# An antibody at the loops and helix of a polyketide cyclase

Let's begin with the surface our antibody covers: an acidic loop, a neighboring proline-containing loop, and the helix that follows it. They belong to a bacterial polyketide cyclase.

Here is the target: MKGGCMAHPGSNSFKHLVEKWAEAYNSHNADAIAELYHDDAVNTQIPYPSPVQGREGIRAVYKKTFQAFPDIRLEVEKLLENGDGAAIEWVFKGTMSGDFAGHPPTGRGFNMRGCEVFQFREGKIISQHGYWDKQTMFSQLGI

And here are the starting heavy and light variable domains: VH: QVQLQESGPGLVAPSQSLSITCTVSGFSLTDSGVNWVRQPPGKGLEWLGMIRSDGETYYNSALKSRLSISKDNSKSQVFLKMNSLHTDDTARYYCARNSGGIMGYWGQGTTVTVSS VL: DIVLTQSPASLSASVGETVTITCRASGNIDLQLAWYQQKQGKSPQLLVYYADSLKDGVPSRFSGSGSGTQYSLKINSLQPDDFGSYYCQHINFVPTFGGGTKLEIK

A model of the two together, with the target as the first chain:
Amino acid sequence: MKGGCMAHPGSNSFKHLVEKWAEAYNSHNADAIAELYHDDAVNTQIPYPSPVQGREGIRAVYKKTFQAFPDIRLEVEKLLENGDGAAIEWVFKGTMSGDFAGHPPTGRGFNMRGCEVFQFREGKIISQHGYWDKQTMFSQLGI
Amino acid sequence: QVQLQESGPGLVAPSQSLSITCTVSGFSLTDSGVNWVRQPPGKGLEWLGMIRSDGETYYNSALKSRLSISKDNSKSQVFLKMNSLHTDDTARYYCARNSGGIMGYWGQGTTVTVSS
Amino acid sequence: DIVLTQSPASLSASVGETVTITCRASGNIDLQLAWYQQKQGKSPQLLVYYADSLKDGVPSRFSGSGSGTQYSLKINSLQPDDFGSYYCQHINFVPTFGGGTKLEIK
């Protein structure tokens, strides 16, 4: 028995899925990341007024994100699993080289922290919430 | 290959009920929802309702009292029922795959005529 | 519910022309708009979603634009196969459709 070590039986079902998501994100492959979602999944980014619904809508938002920030990277710093999901703390970095949020590119970068909460069903994302500070990001980008 | 196909009664008398079946293939009803949309002759599109992958249903508020949508995941079938038919319910009825309110794939539709 | 008003209700154009169809929402829909094409006797087909994203396989001569309450579908260099009806749709759990625009050959 490993003293003081806790194993999470079945944890590869959620931790592995988050890792696949982060890898697809960092490859900037909107098609690959969209395939990790159910067709009727909902991605709610709290700073924005409306959630993005469905795989096709989610794919489109990722395409736009990667066009605006071609160098964007996400690093997962903490991962907690429970019930039917996972929560992560992340660091996002990127440079605004394309249009974003109705603004032309500023060429400025951002580096910020936030939290993502995922719920899974049958090995795919069904619900996602992003919690981050819009003012921090927009101030860094000069928008 | 994503496909949807509607099957309905063709001709129905006023005051009776309409039942249409949408049979889907190329995707799972546990992954995607399905919309119902109708189009009266020479008119535009009217959304009727939707059933999500988890079975939650949404309806056009003007028609809600007469509509019921259900499904059988194992048979890949979605069912539309409309009660108390009027001649105004004459239309082509479509089912379409739902992806967050976006309808990327449609059936060919089935015409229902409500007439004595 | 959001009401969508399309303009024009119908228009005539020649092959090779460029046309623009508009869709006005009764309130801000924040890019939650799709465009559909329906050829005579056929089912509607998705062209554009989220205001400006083309569905795979849709020719690049189609483009969507807009924000807030005002949206447009532009068709460059009309082809014979482009004639038919066009509908905008509010993307929502309870969606609504515009009244349609019929595009006819001149």

Numbering runs sequentially along each chain, with no antibody scheme. Structures and outcomes alike are computed, not measured in the lab.

At the start, the heavy chain gathers around target D39 and D40, while light-chain tyrosines lie against the helix. Each trial alters the best design so far, which we call the template.

## The acidic loop and the helix

We start in CDR-H1, where heavy S32Y yields a binder predicted to be tighter. The serine hydrogen-bonds to target D39. The tyrosine still rests against D39, but hydrogen-bonds to target R55. That longer reach seems to outweigh the hydrogen bonds lost at heavy T30 and D31, though a new contact between light D30 and target S50 may also help. This becomes the template.

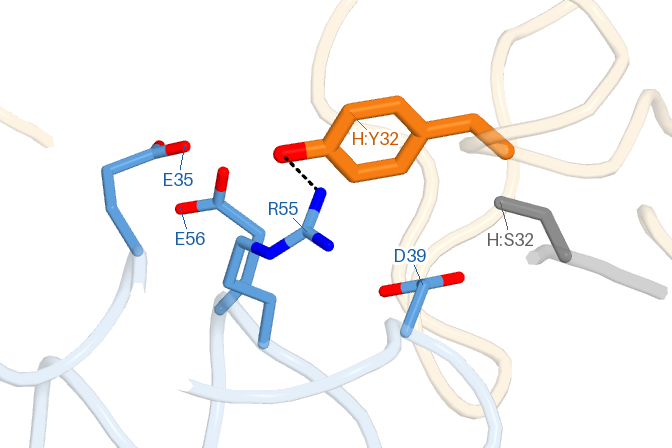
Heavy S32Y beside target D39, R55 and E56, with the old side chain gray, the new one orange and target residues blue. Here and below, any dashes link polar atoms that lie close in one sampled model; the text goes by what most predictions agree on, which may be fewer bonds.

For light Y49D with light L54Y, the predicted effect on binding is a large decrease. In the template, framework residue Y49 covers target A60, and L54 has no stable contact. The variant cannot be placed reliably. Trading an aromatic ring for a charge beside alanine is a plausible cost, but we cannot separate the changes.

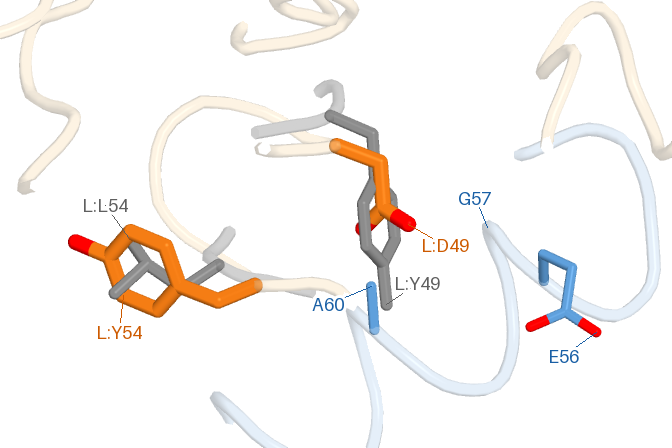
Light Y49D and L54Y, with target E56, G57 and A60.

Incorporating light D52H is expected to reduce affinity sharply. This CDR-L2 aspartate forms a salt bridge with target K64, whereas histidine finds no lasting partner, and light D30 also leaves target S50. The charge pair appears to matter, so the aspartate stays.

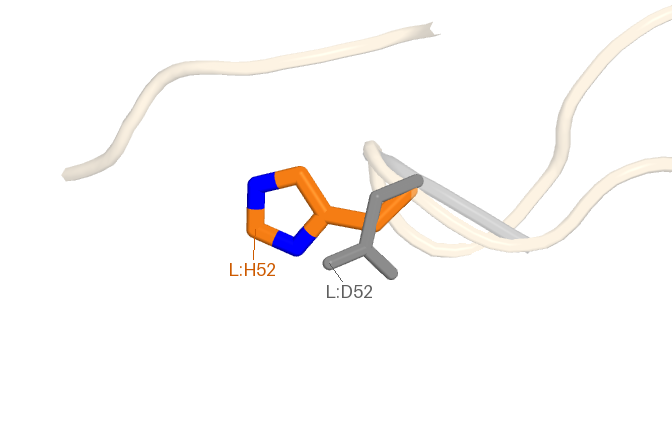
Light D52H, with the old binder laid onto the new pose and no target residue near enough to draw.

Versus the template, the variant with heavy N98Q and G100T is probably a much weaker binder. Both original CDR-H3 residues just graze target D39, and the glycine also skims target Q53 and G54. No dependable pose emerges afterward. Perhaps this loop lacks room for larger side chains, or needs glycine's flexibility.

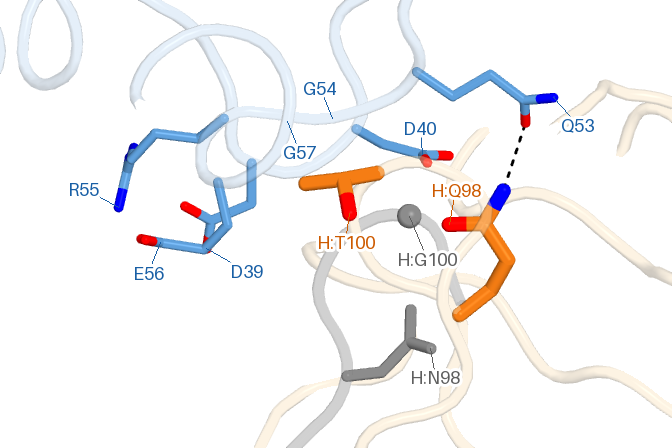
Heavy N98Q and G100T, with target D39, Q53 and G54.

Heavy R52Y with heavy N98R likely disfavors complex formation, and strongly. In the template, CDR-H2's R52 makes a salt bridge with target D40, which tyrosine cannot supply. That may explain the loss, but the variant's placement is uncertain, and a bulky arginine at 98 could also contribute.

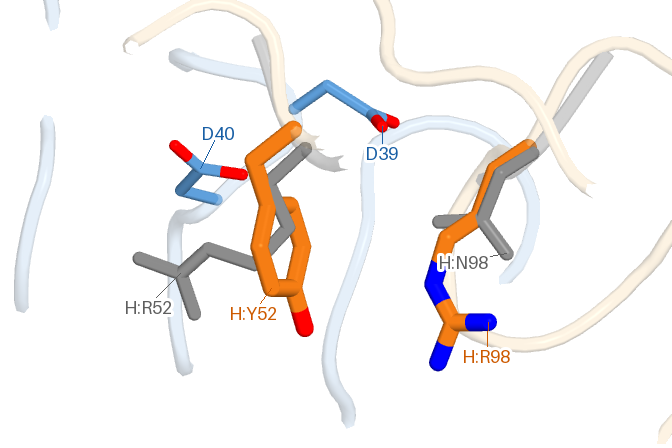
Heavy R52Y and N98R laid onto the earlier design's pose, with target D39 and D40.

Consider light Y50Q with light S53Q. Relative to the template, predicted affinity is lowered. The tyrosine lies against target V52 and G57. Its replacement keeps G57 and reaches A60 but loses V52, while light Q53 also settles on A60. Flexible amides seem a poor substitute for a broad ring on this nonpolar patch, and we keep neither.

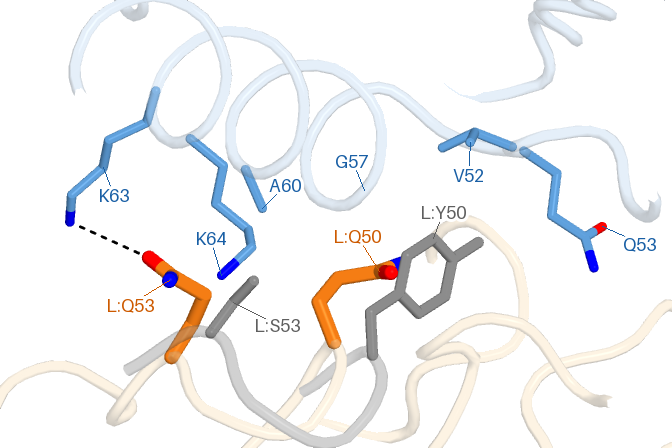
Light Y50Q and S53Q, with target V52, G57 and A60.

## The heavy-chain center and light-chain rim

Heavy S53R and light F93L, applied together, yield a tighter predicted binder. In CDR-H2, the serine's hydrogen bond to target D40 gives way to a salt bridge, and the arginine also leans on target H38. In CDR-L3, leucine gives up phenylalanine's contact with target Q53. Added positive charge at the acidic loop is an appealing explanation, although neither change is tested alone. Both enter the template.

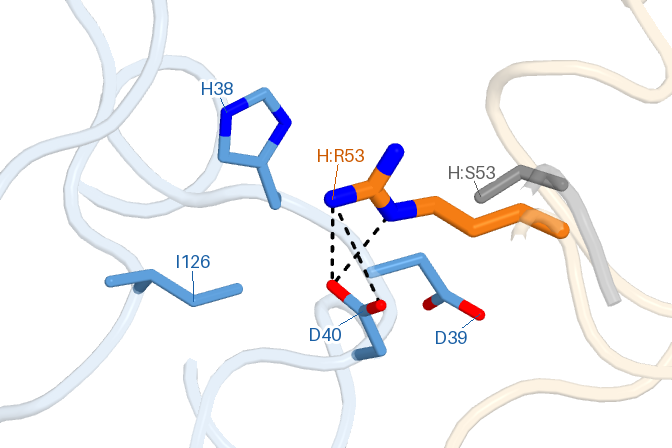
Heavy S53R, with target H38, D39, D40 and I126.

For heavy Y32F with heavy S99D, the computed verdict is a steep decrease in binding. The template's S99 hydrogen-bonds to target D39 and to the backbone of target R55 and E56. With no trustworthy pose for the variant, we reason from chemistry: aspartate would put negative charge beside D39, and phenylalanine lacks the hydroxyl for tyrosine's bond to R55.

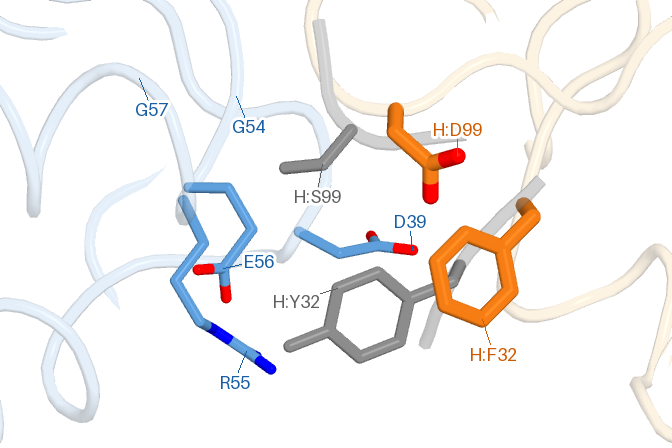
Heavy Y32F and S99D, with target D39, R55 and E56.

Incorporating light L31E is predicted to leave affinity about the same. This CDR-L1 leucine has no persistent contact, and glutamate only brushes target K64. Opposite charges apparently gain little from so glancing an encounter. The template keeps leucine.

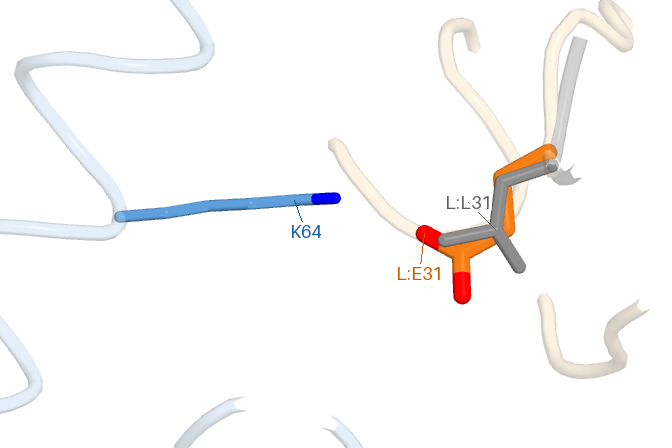
Light L31E, with target K64.

Versus the template, the heavy S99T variant is probably the weaker binder by a wide margin. Threonine retains a hydroxyl, yet the complex no longer takes a convincing shape. Its extra methyl group may not fit where serine nestles between target D39 and the start of the helix.

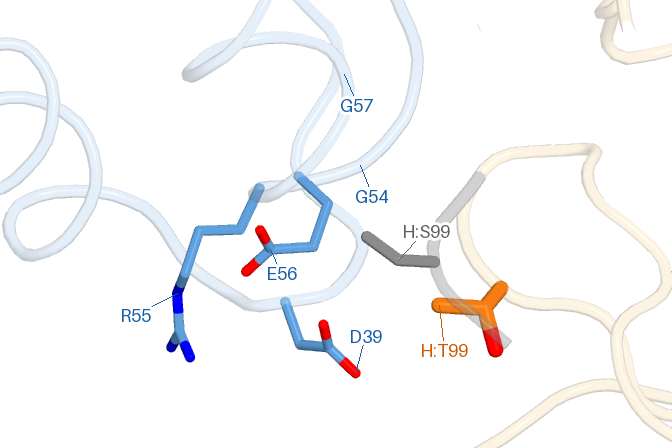
Heavy S99T, with target D39, G54, R55 and E56.

At the same position, heavy S99R likely disfavors complex formation to a large degree. Arginine does form a salt bridge with target D39, but the antibody sits differently, and serine's bonds to the target backbone are gone. Matching the charge seemingly cannot replace that close fit.

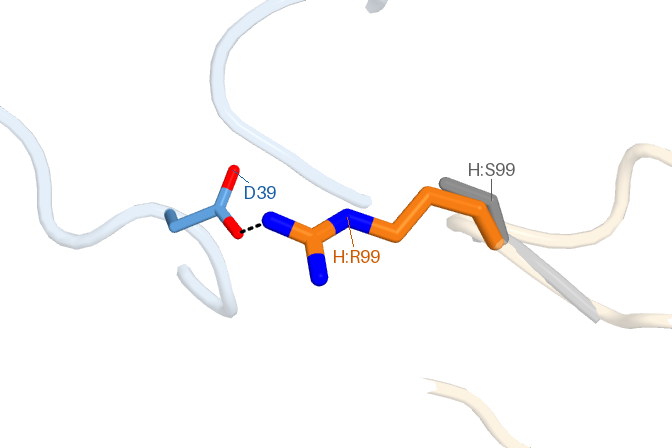
Heavy S99R and target D39, with the old binder laid onto the new pose.

## The proline-containing loop and its neighbors

Now consider light Q32R with light V94T. Relative to the template, modelled affinity is greatly raised. In CDR-L1, glutamine hardly reaches target S50, while arginine lies along it and hydrogen-bonds to the backbone of target S50 and P51. A long hydrogen-bond donor suits a loop's exposed carbonyls. Light 94 makes no sustained contact either way, though an indirect contribution remains possible. Elsewhere, heavy R97 loses a salt bridge to target E56, and light D30 loses contact with target P49. Both changes join the template.

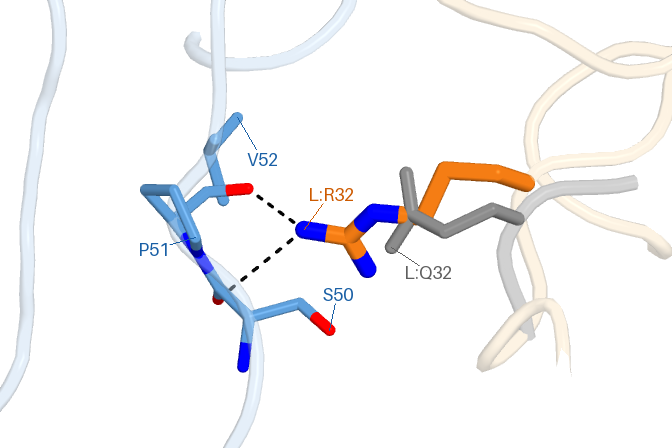
Light Q32R, with target S50, P51 and V52.

Heavy D54I and light Y50W, applied to this template, yield a far looser predicted binder. Locally, both look attractive. Isoleucine removes a negative charge near target D40 and meets target I126, while tryptophan keeps target V52 and G57 and adds A60. But the pose shifts: heavy Y32 lets go of target R55, and heavy R52 loses its salt bridge to D40. The new packing probably comes at the expense of more valuable polar contacts.

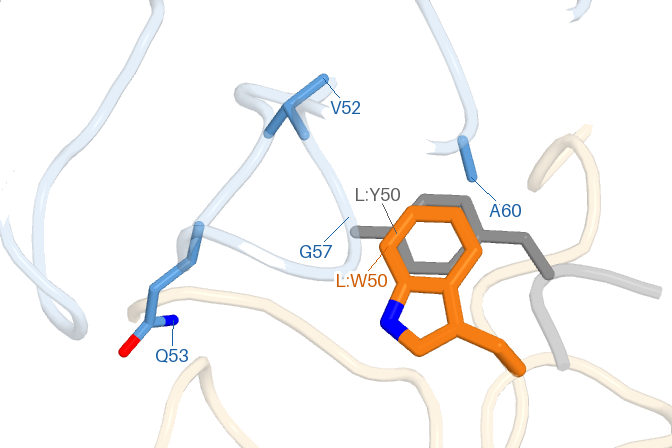
Light Y50W, with target V52, Q53, G57 and A60.

For heavy Y32R, the predicted effect on binding is a decrease. Arginine gains salt bridges to target D39 and E56, and heavy D31 pairs with target R55. However, tyrosine's hydrogen bond to R55 disappears, and the new positive charge sits near target R55 and R59. This patch of mixed charge seems better served by a neutral, polar ring.

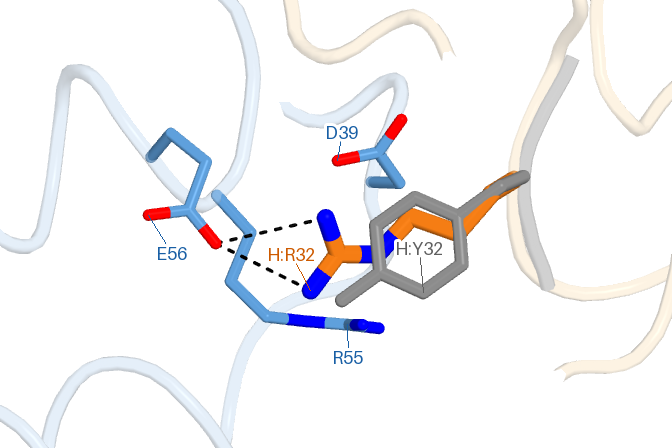
Heavy Y32R, with target D39, R55 and E56.

Incorporating heavy G100L and light Y50K is expected to cut affinity severely. Leucine adds bulk where glycine skirts target D39, Q53 and G54, and lysine removes the ring over target V52 and G57. Either could be responsible, and there is no reliable pose to tell us which.

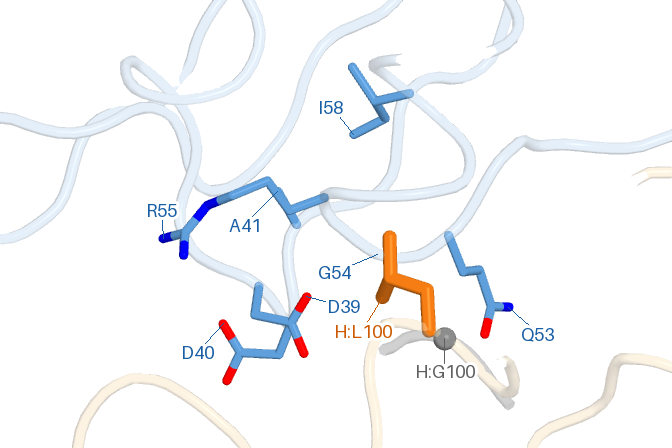
Heavy G100L laid onto the earlier design's pose, with target D39, Q53 and G54.

Versus the template, the variant with heavy S99N and light R32T is probably much the weaker binder. Both original residues hydrogen-bond to the target's backbone, serine at R55 and E56, arginine at S50 and P51. Asparagine may be too large and threonine too short, but the variant's placement is too uncertain to confirm this.

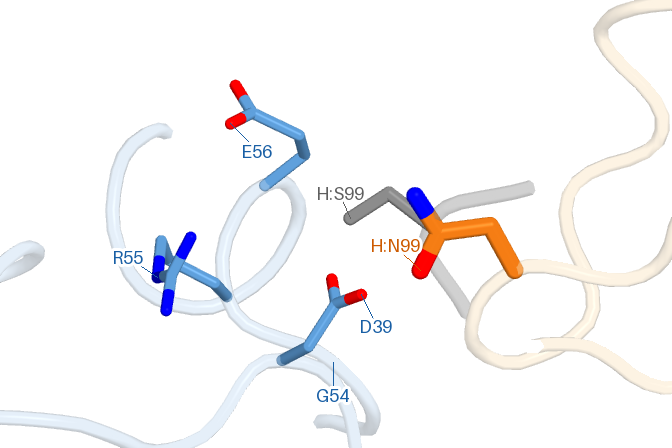
Heavy S99N, with target D39, G54, R55 and E56.

## The whole interface

The best design carries heavy S32Y and S53R with light Q32R, F93L and V94T. It is predicted to bind far better than the start, with a confidently modelled interface.

Here is its sequence: VH: QVQLQESGPGLVAPSQSLSITCTVSGFSLTDYGVNWVRQPPGKGLEWLGMIRRDGETYYNSALKSRLSISKDNSKSQVFLKMNSLHTDDTARYYCARNSGGIMGYWGQGTTVTVSS VL: DIVLTQSPASLSASVGETVTITCRASGNIDLRLAWYQQKQGKSPQLLVYYADSLKDGVPSRFSGSGSGTQYSLKINSLQPDDFGSYYCQHINLTPTFGGGTKLEIK

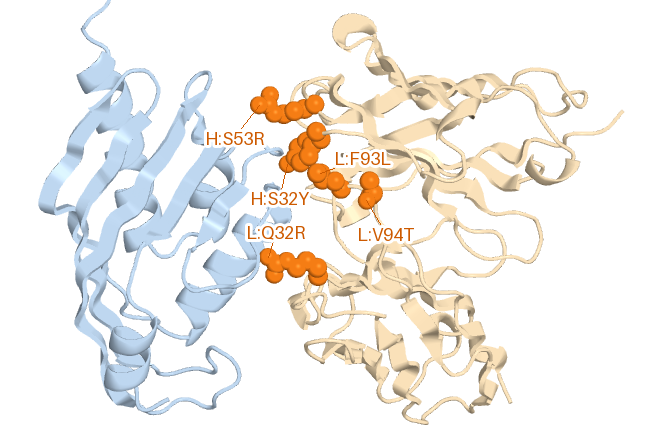
The final complex, with the target pale blue, the binder pale orange and side chains that differ from the start as orange spheres.

So what does this target want? At the acidic loop, the predictions favor arginines at heavy 52 and 53 facing target D40, and a tyrosine at heavy 32 spanning target D39 and R55. In CDR-H3, they favor a small serine at heavy 99, where even threonine is costly, and probably glycine at heavy 100.

On the light chain, they favor aspartate at 52 opposite target K64. With evidence only from paired changes, they also favor arginine at 32 reaching the backbone of target S50 and P51, and tyrosines at 49 and 50 over target A60, V52 and G57.

The predictions argue against enlarging the CDR-H3 residues tried here, placing positive charge beside target R55, and gaining extra packing at the price of the heavy chain's hydrogen bonds and salt bridges.